# Design review: a nanobody against a DUF1330 domain-containing protein

The target is a DUF1330 domain-containing protein from Rhodobacterales; the sequence shown may be one domain of it. Residues are numbered sequentially along each chain.

Target sequence: MPKGYWIVHIKVTDPETYRRYADQAPAIVARLGGAYTVDAGHSDTVEGDASLDRHVVVGFPSYHAAVAAFRSEAYQAVVPLRQASAECFFTLAEGA

Starting nanobody sequence: EVQLVESGGGLVQAGGSLRLSCVASGITIRDDVLAWYRQPPGNERDWVATIWDDRKYYADSVKGRFTVSRDNAKNTLYLQMNSLEPEDTATYYCWDWWEDIWGQGTLVTVSS

Computed backbone of the complex, before any changes:
């Protein structure tokens, strides 16, 4: 069964507030059955807009699981912290 | 075939300890993401703990009391449960993220 993914490109605009989100998010992701496959590691934007310089990819057992995790009460409770502190492109995608 | 088999459950008095084991076969657990869940009687399955490489995550209700670990040489996931409370009574399941499979469960009963 194909995995489902959160693919997120981030520019942090308020580091203090973003830290409050980032301190909570990994445990929430683990609870929802997700696993980070890219967690803001070393990156080099080789084409396009480099301003979103933080990259996160979270894998889930299925696309349905990725959608359910995004929509969950647990994750949605911390979304305001992320949105107040960062510019994001956040895509839910099905893997191969 | 890929299989997860839990063991170590039983009856224990409040304040006691148990160690659960989950032996994997058909896969190697090295570099995998593994988790413990529990299902209290008459309730839905709840997340307990996850291990990924050296990272460990816990539900708030078990932090400081439970420890997840693994032994790659034995292909085994462990859950050390200390300071057990009656609310910890449940069937405990291990789960493998890569294959999205569950073990059969092991029952833990904590008496007051």
């Amino acid at each position: 069964m194909p995995k489902g993914y959160w693919i997120v490109h981030i520019k942090v605009t308020d580091p203090e507030t973003y830290r409050r989100y980032a301190d909570q998010a990994p445990a929430i992701v683990a609870r929802l059955g997700g696993a980070y496959t890219v967690d803001a590691g070393h990156s080099d934007t080789v084409e396009g807009d480099a301003s979103l310089d933080r990259h996160v990819v979270v894998g889930f057992p299925s696309y349905h699981a990725a959608v359910a995790a995004f929509r969950s009460e647990a994750y949605q409770a911390v979304v305001p912290l992320r949105q107040a502190s960062a510019e994001c492109f956040f895509t839910l995608a099905e893997g191969a | 075939e890929v299989q997860l088999v839990e063991s170590g459950g039983g009856l224990v008095q409040a304040g006691g300890s148990l160690r659960l084991s989950c032996v994997a076969s058909g896969i190697t657990i090295r570099d995998d993401v593994l988790a413990w869940y529990r299902q209290p009687p008459g309730n839905e399955r709840d997340w307990v703990a996850t291990i990924w490489d050296d990272r460990k995550y816990y539900a708030d209700s078990v932090k400081g009391r439970f420890t997840v670990s693994r032994d790659n040489a034995k292909n085994t996931l462990y859950l050390q449960m200390n300071s057990l409370e009656p609310e910890d009574t449940a069937t405990y399941y291990c789960w493998d993220w890569w294959e999205d499979i569950w073990g059969q469960g092991t029952l833990v009963t904590v008496s007051s």

Every structure and every binding outcome below is computed by a structure prediction model; none has been measured in an assay.

1. The first candidate carries one edit in CDR1 of the binder, V33Q, and is predicted to improve binding. Val33 sits against target Ala35, on a strand. Gln33 keeps that contact, and its side chain adds a hydrogen bond to the backbone of target Gly34, in the neighbouring loop. A polar side chain probably suits this spot better than a purely hydrophobic one. V33Q is carried forward as the new baseline.

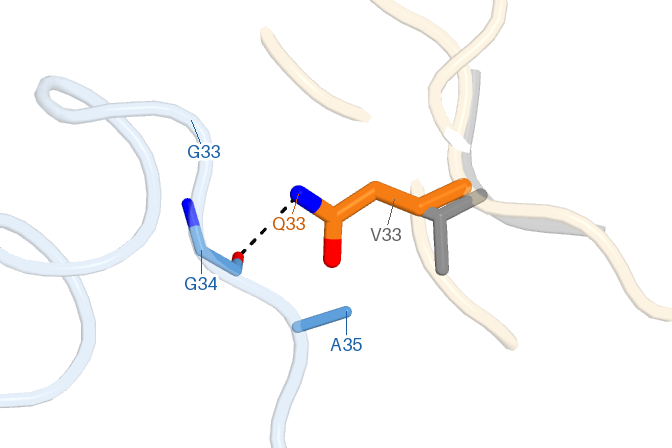
Close-up of V33Q, with the old side chain in gray, the new one in orange and target residues Gly33, Gly34 and Ala35 in blue. Here and below, any dashes link polar atoms that lie close in one sampled model; the discussion ignores those that don't recur across predictions.

2. The next candidate combines W52I and Y57I in CDR2 with W97T in CDR3, and a large predicted loss follows. In the baseline, Trp52 touches target Tyr36, and Tyr57 lies against Pro26, Ala27 and Ala30 on a target helix. Trp97 contacts Lys3, Ala35, Gly59, Phe60 and Pro61, while its side chain hydrogen-bonds to the backbones of Gly33 and Gly59. The model finds no reliable placement for the variant. Losing three aromatic side chains at once probably removes too much contact surface, but the edits cannot be separated. The baseline stays.

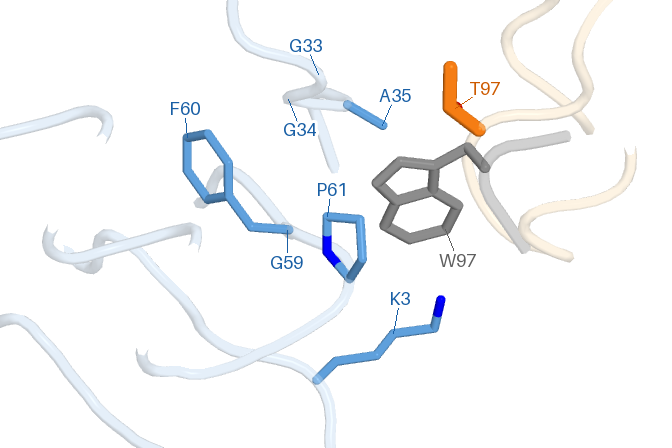
Close-up of W97T, with target residues Lys3, Gly33, Gly34, Ala35, Gly59, Phe60 and Pro61.

3. T50S, Y57S and E99Q are tried together, and the set is expected to hurt binding badly. Thr50 rests on target Ala30, Tyr57 covers Pro26, Ala27 and Ala30, and Glu99 has only a marginal contact with Lys3. With the edits in place, the binder's position can no longer be trusted. Two of the three shrink side chains that face the helix, a likely cost, though the share of each edit is unknown. The baseline is unchanged.

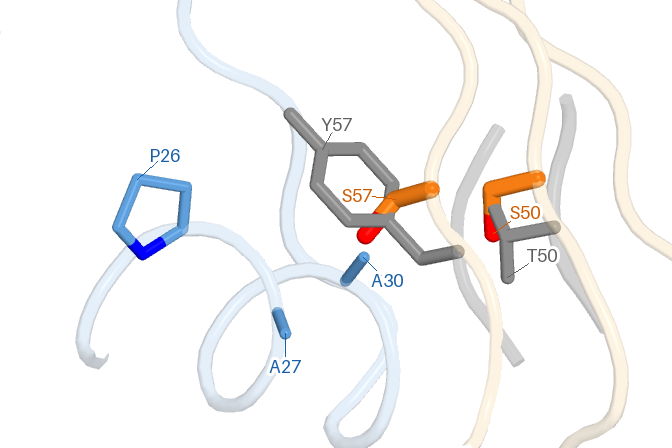
Close-up of Y57S and T50S, with target residues Pro26, Ala27 and Ala30.

4. This candidate joins Q33L in CDR1 to W95H and W98E in CDR3; the modelled interaction gets much weaker. Before the edits, Gln33 bonds to the Gly34 backbone, Trp95 sits on target Gly33 and Pro61, and Trp98 contacts Lys3 through both its side chain and a backbone hydrogen bond. Afterwards no dependable pose remains. Q33L gives up polarity and W95H gives up aromatic bulk, either of which may matter, but nothing here isolates them. The candidate is dropped.

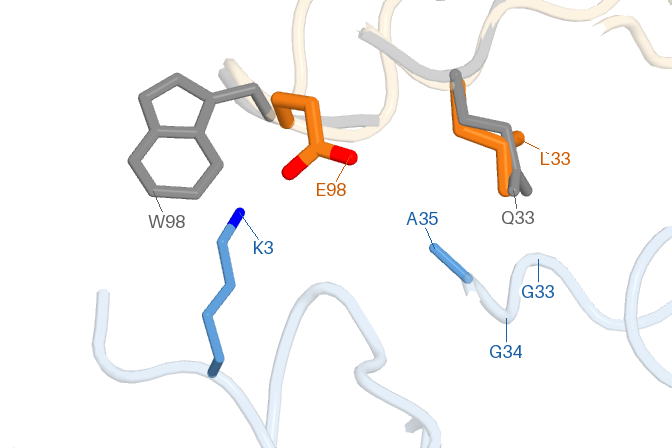
Close-up of Q33L and W98E, the variant laid onto the earlier design's pose, with target residues Lys3, Gly33, Gly34 and Ala35.

5. T50A is a single edit in CDR2, and it is predicted to impair binding, plainly but not drastically. Thr50 lies against target Ala30 on the helix; Ala50 retains only a trace of that contact. The likely reason is size, since alanine offers less surface to the helix. Threonine stays in the baseline.

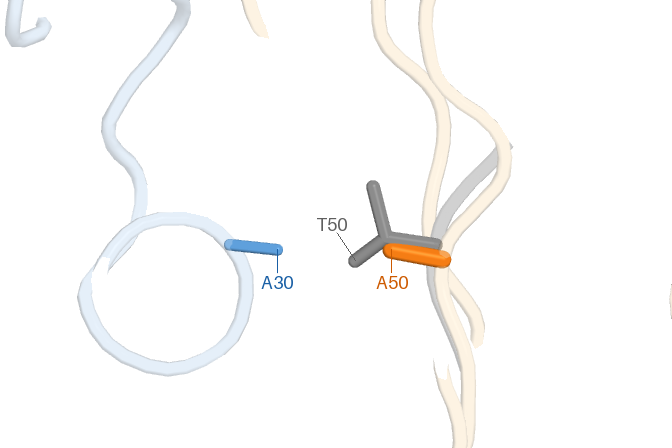
Close-up of T50A, with target residue Ala30.

6. D100E, alone in CDR3, keeps the negative charge and lengthens the side chain, and it is predicted to diminish binding severely. Asp100 touches target Pro61, in a loop. With Glu100 the model loses confidence in where the binder sits. Because the charge is the same, the extra length is the probable problem. The edit is not kept.

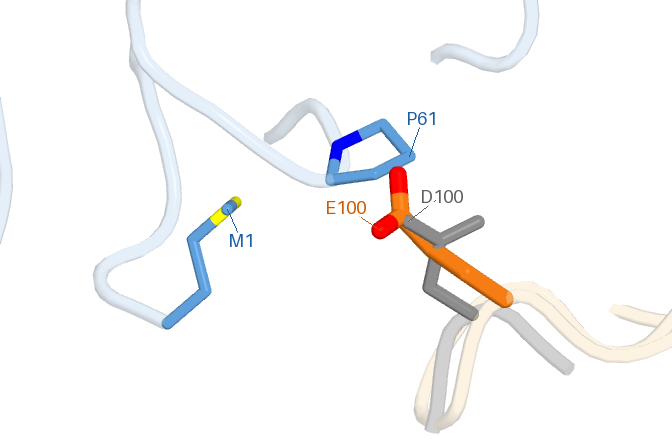
Close-up of D100E, with target residues Met1 and Pro61.

7. W95A, another lone CDR3 edit, brings a large predicted loss. Trp95 covers target Gly33 and Pro61, two loop residues, and the variant has no pose firm enough to read contacts from. Alanine cannot replace the broad aromatic surface of tryptophan, which probably accounts for the drop. The baseline keeps Trp95.

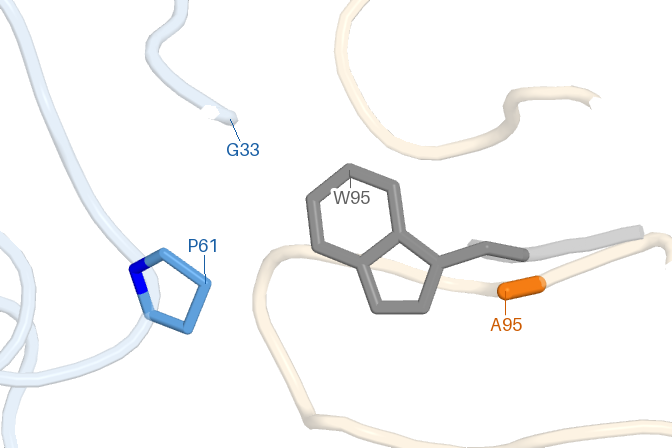
Close-up of W95A, the variant laid onto the earlier design's pose, with target residues Gly33 and Pro61.

8. D32H in CDR1 is combined with W98Q and D100N in CDR3, and the set is predicted to boost binding. The contacts do not explain why. Residue 32 has no steady contact before or after, Gln98 touches target Lys3 less than Trp98 does, and Trp97 gives up its contact with Pro61. Asn100 still reaches Pro61. The gain belongs to the three edits as a group, and all three enter the baseline.

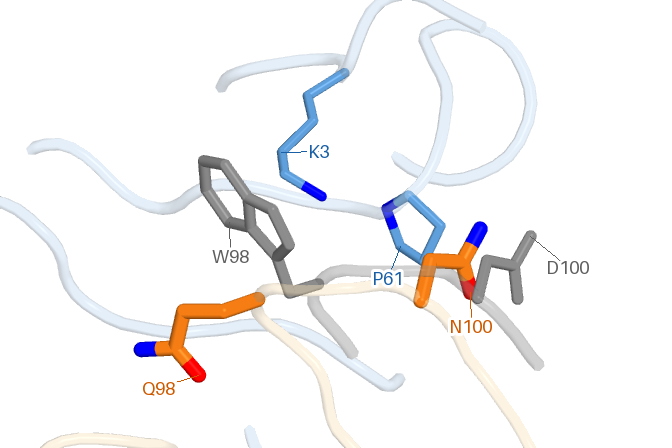
Close-up of W98Q and D100N, with target residues Lys3 and Pro61.

9. Q33N shortens the CDR1 side chain while keeping it polar, and the modelled interaction gets stronger. The hydrogen bond to the target's Gly34 backbone disappears, so that bond is not essential; contact with Ala35 remains. Meanwhile binder Trp52 gains contacts with target Val29, Ala30 and Ala35. The shorter side chain may leave more room for the tryptophan. Asn33 joins the baseline.

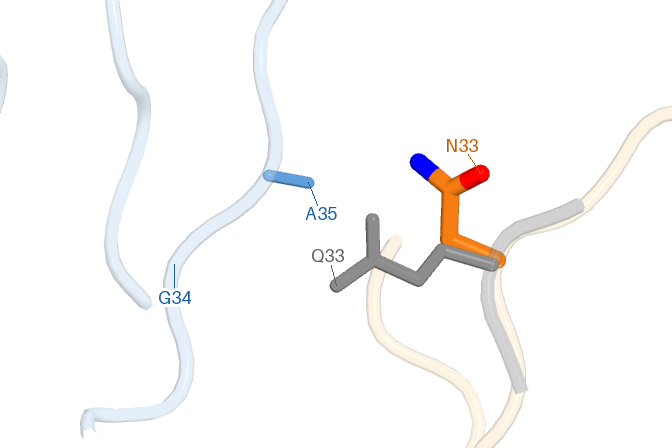
Close-up of Q33N, with target residues Gly34 and Ala35.

10. Q98F places an aromatic ring at a CDR3 position now held by glutamine, and it is expected to hurt binding badly. The contacts offer no explanation: the backbone hydrogen bond from residue 98 to target Lys3 survives, and Asn100 even firms up its contact with Pro61. Gln98 remains in the baseline.

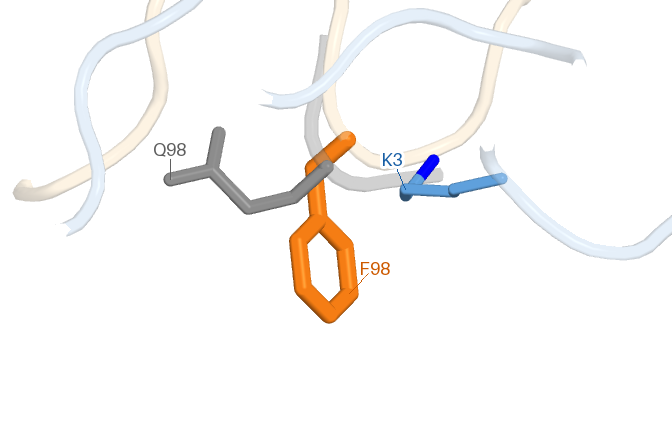
Close-up of Q98F, with target residue Lys3.

11. N100F, also in CDR3, is predicted to impair binding by a wide margin. Asn100 makes only light contact with target Pro61, and the much larger Phe100 leaves the model without a credible placement. Bulk is the likely difficulty, in keeping with the result for the longer glutamate here. The baseline does not change.

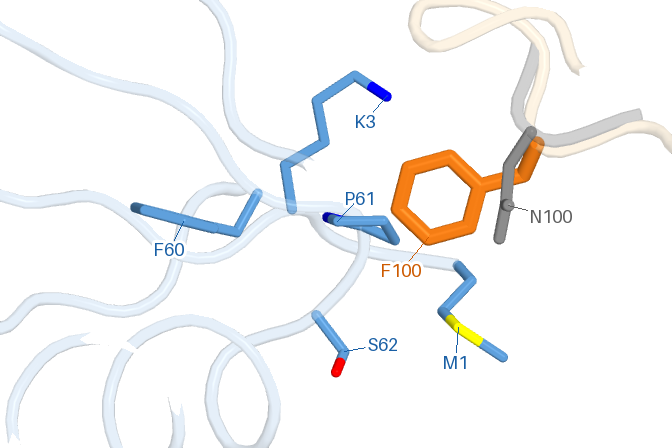
Close-up of N100F, the variant laid onto the earlier design's pose, with target residues Met1, Lys3, Phe60, Pro61 and Ser62.

12. Y57N is a single CDR2 edit, and the outcome is a large predicted loss. Tyr57 spreads across target Pro26, Ala27 and Ala30 on the helix; with Asn57, the pose becomes unreliable. Asparagine is polar but has no aromatic ring, and losing that ring's surface probably matters most. Tyr57 stays.

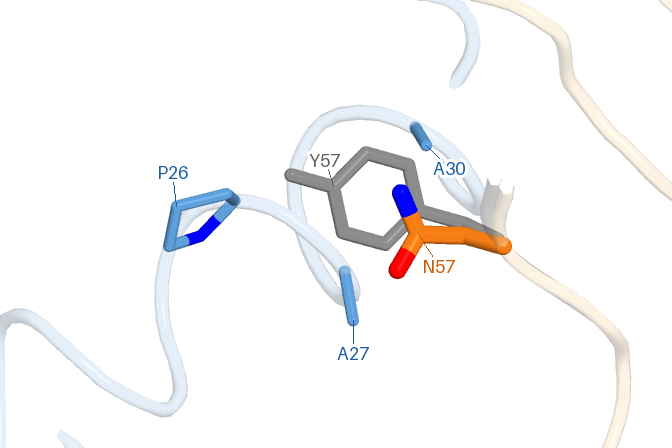
Close-up of Y57N, the variant laid onto the earlier design's pose, with target residues Pro26, Ala27 and Ala30.

13. W52R, Y57F and N100L arrive together, and binding is predicted to fall sharply. Trp52 now spans target Pro26, Val29, Ala30, Ala35 and Tyr36, Tyr57 covers the same helix, and Asn100 lightly meets Pro61. None of these contacts can be confirmed in the variant. Putting a charged arginine against mostly nonpolar neighbours is a plausible cause, but the other edits may contribute. The baseline holds.

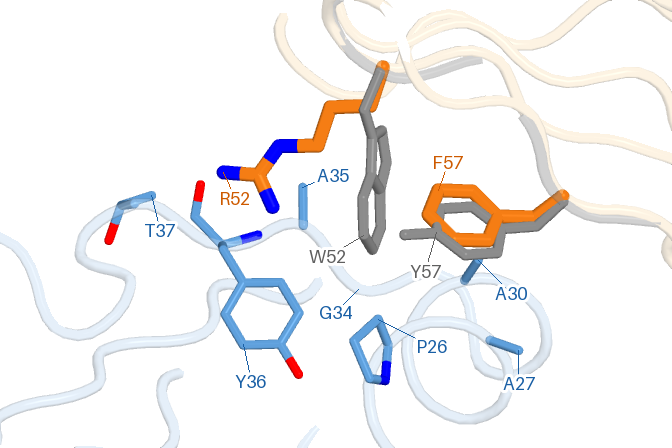
Close-up of W52R and Y57F, the variant laid onto the earlier design's pose, with target residues Pro26, Ala27, Ala30, Gly34, Ala35, Tyr36 and Thr37.

14. D53R reverses a charge in CDR2, and the modelled interaction gets weaker, a plain loss rather than a collapse. Neither Asp53 nor Arg53 has a steady contact with the target. The change appears next door, where Trp52 loses target Val29, Ala30 and Ala35. The new charge may disturb that tryptophan indirectly. Asp53 is retained.

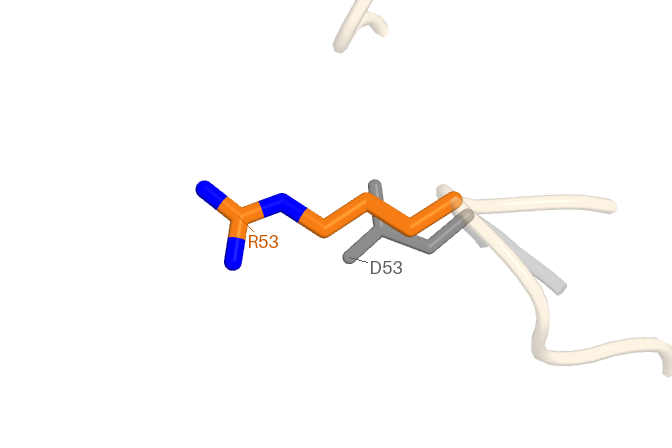
Close-up of D53R, where no target residue is close enough to be drawn.

15. R55F and Y57F in CDR2 are paired with N100A in CDR3, and the set is expected to hurt binding severely. Arg55 forms a salt bridge with target Asp39, on a strand, and phenylalanine has no charge with which to keep it. That loss is a likely contributor, although Tyr57 and Asn100 change too and the variant's pose is too uncertain to compare. The baseline is kept.

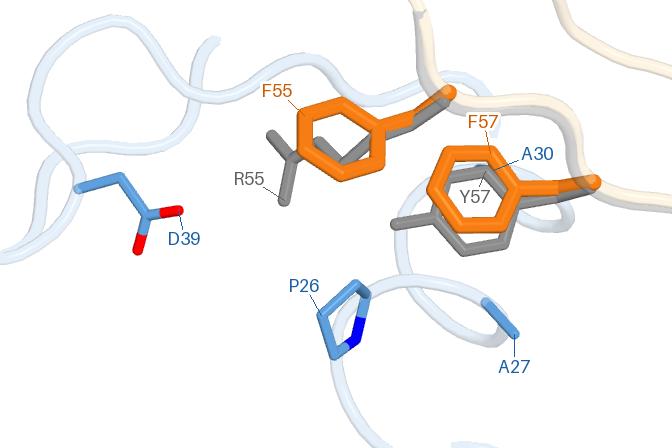
Close-up of Y57F and R55F, the variant laid onto the earlier design's pose, with target residues Pro26, Ala27, Ala30 and Asp39.

16. N33V, T50V and W97I touch all three CDRs, and a large predicted loss results. Asn33 contacts target Ala35 and Thr50 contacts Ala30. Trp97 meets Lys3, Ala35, Thr37 and Gly59, and its side chain bonds to the Gly33 and Gly59 backbones. Isoleucine cannot form those side-chain hydrogen bonds, which may be the main cost, but the variant has no dependable pose and the edits are not separated. It is set aside.

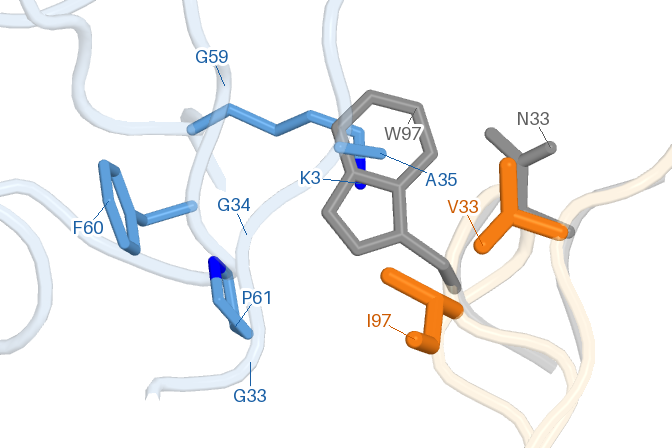
Close-up of W97I and N33V, the variant laid onto the earlier design's pose, with target residues Lys3, Gly33, Gly34, Ala35, Gly59, Phe60 and Pro61.

17. W52Y swaps one aromatic residue for another in CDR2, and it is predicted to diminish binding strongly. Trp52 reaches target Pro26, Val29, Ala30, Ala35 and Tyr36, bridging helix and strand. With Tyr52, the model cannot place the binder confidently. Aromatic character alone seems insufficient; the larger tryptophan probably supplies surface that tyrosine lacks. Trp52 remains.

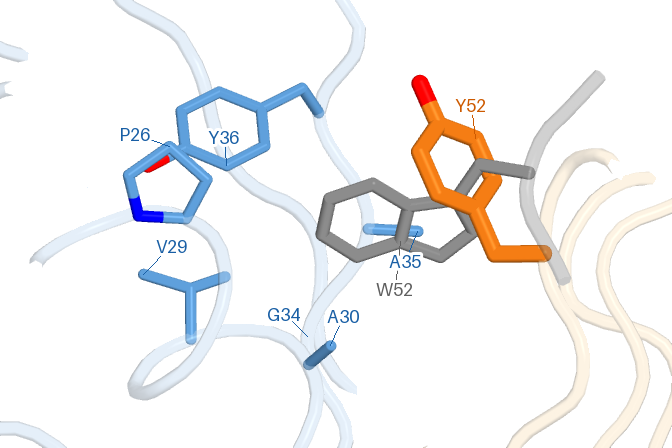
Close-up of W52Y, with target residues Pro26, Val29, Ala30, Gly34, Ala35 and Tyr36.

18. T28D, W52Y and E99D form the next candidate, and binding is again predicted to drop a long way. Thr28 and Glu99 have no steady target contacts in the baseline, whereas Trp52 has its broad set. W52Y has the same large effect alone, so it may suffice here, leaving the other two edits unjudged. The baseline stands.

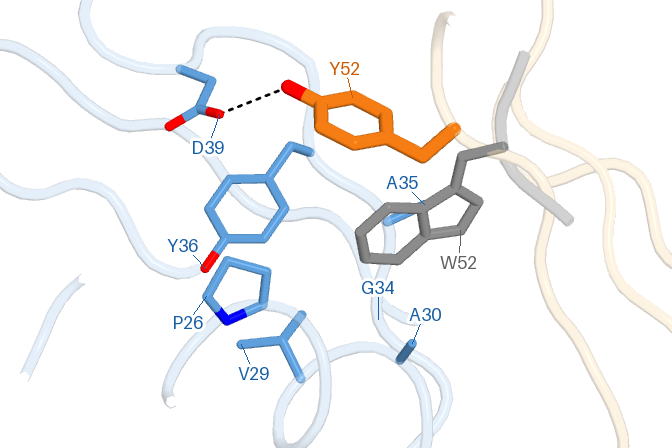
Close-up of W52Y, with target residues Pro26, Val29, Ala30, Gly34, Ala35, Tyr36 and Asp39.

19. N33V, K56I and Q98W are made together, and they are predicted to impair binding heavily. Some contacts grow: Trp98 lies on target Lys3 and Trp97 regains Pro61. Val33 still meets Ala35, and residue 56 has no steady contact either way. Trp52, however, loses Val29 and Ala30, which may outweigh those gains. No single edit can be blamed, and the baseline is unchanged.

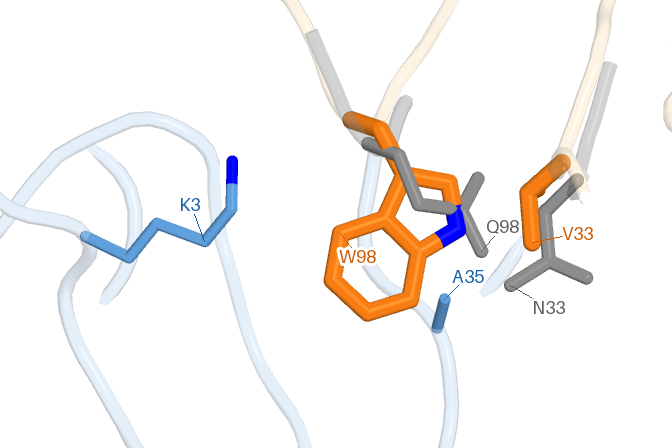
Close-up of Q98W and N33V, with target residues Lys3 and Ala35.

The overall best is therefore the candidate from paragraph 9, which differs from the starting nanobody by D32H, V33N, W98Q and D100N. It is predicted to bind far better than the start, with a confidently modelled interface.

Final nanobody sequence: EVQLVESGGGLVQAGGSLRLSCVASGITIRDHNLAWYRQPPGNERDWVATIWDDRKYYADSVKGRFTVSRDNAKNTLYLQMNSLEPEDTATYYCWDWQENIWGQGTLVTVSS

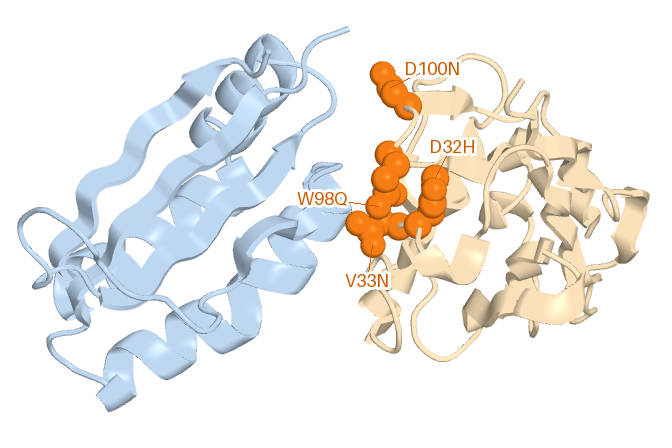
The whole final complex, with the target in pale blue, the binder in pale orange and the side chains that differ from the start as orange spheres.

## What this target wants from a binder

The predictions favor broad aromatic side chains over the target's helix and nearby loops. Trp52, Tyr57 and Trp95 each show a large predicted loss when replaced alone, by tyrosine, asparagine and alanine respectively. Trp97 has the richest contacts, but its replacements were tried only alongside other edits, so its importance is likely rather than isolated. Trp47, in the framework, touches target Ala30 and Arg31 and was never varied.

Smaller positions need a closer fit. Position 33 favors a compact polar residue: glutamine improves on valine, and asparagine on glutamine, in the predictions. Thr50 is preferred to alanine. Position 100 appears to dislike added length or bulk, as glutamate and phenylalanine suggest. At position 98, avoid phenylalanine; glutamine's benefit came within a group and remains unexplained.

For charge, keep Arg55 opposite target Asp39, though that pairing was broken only in a combined candidate. Keep Asp53 as well: reversing its charge weakens predicted binding without any direct contact, a reminder to check what an edit does to its neighbours, Trp52 above all.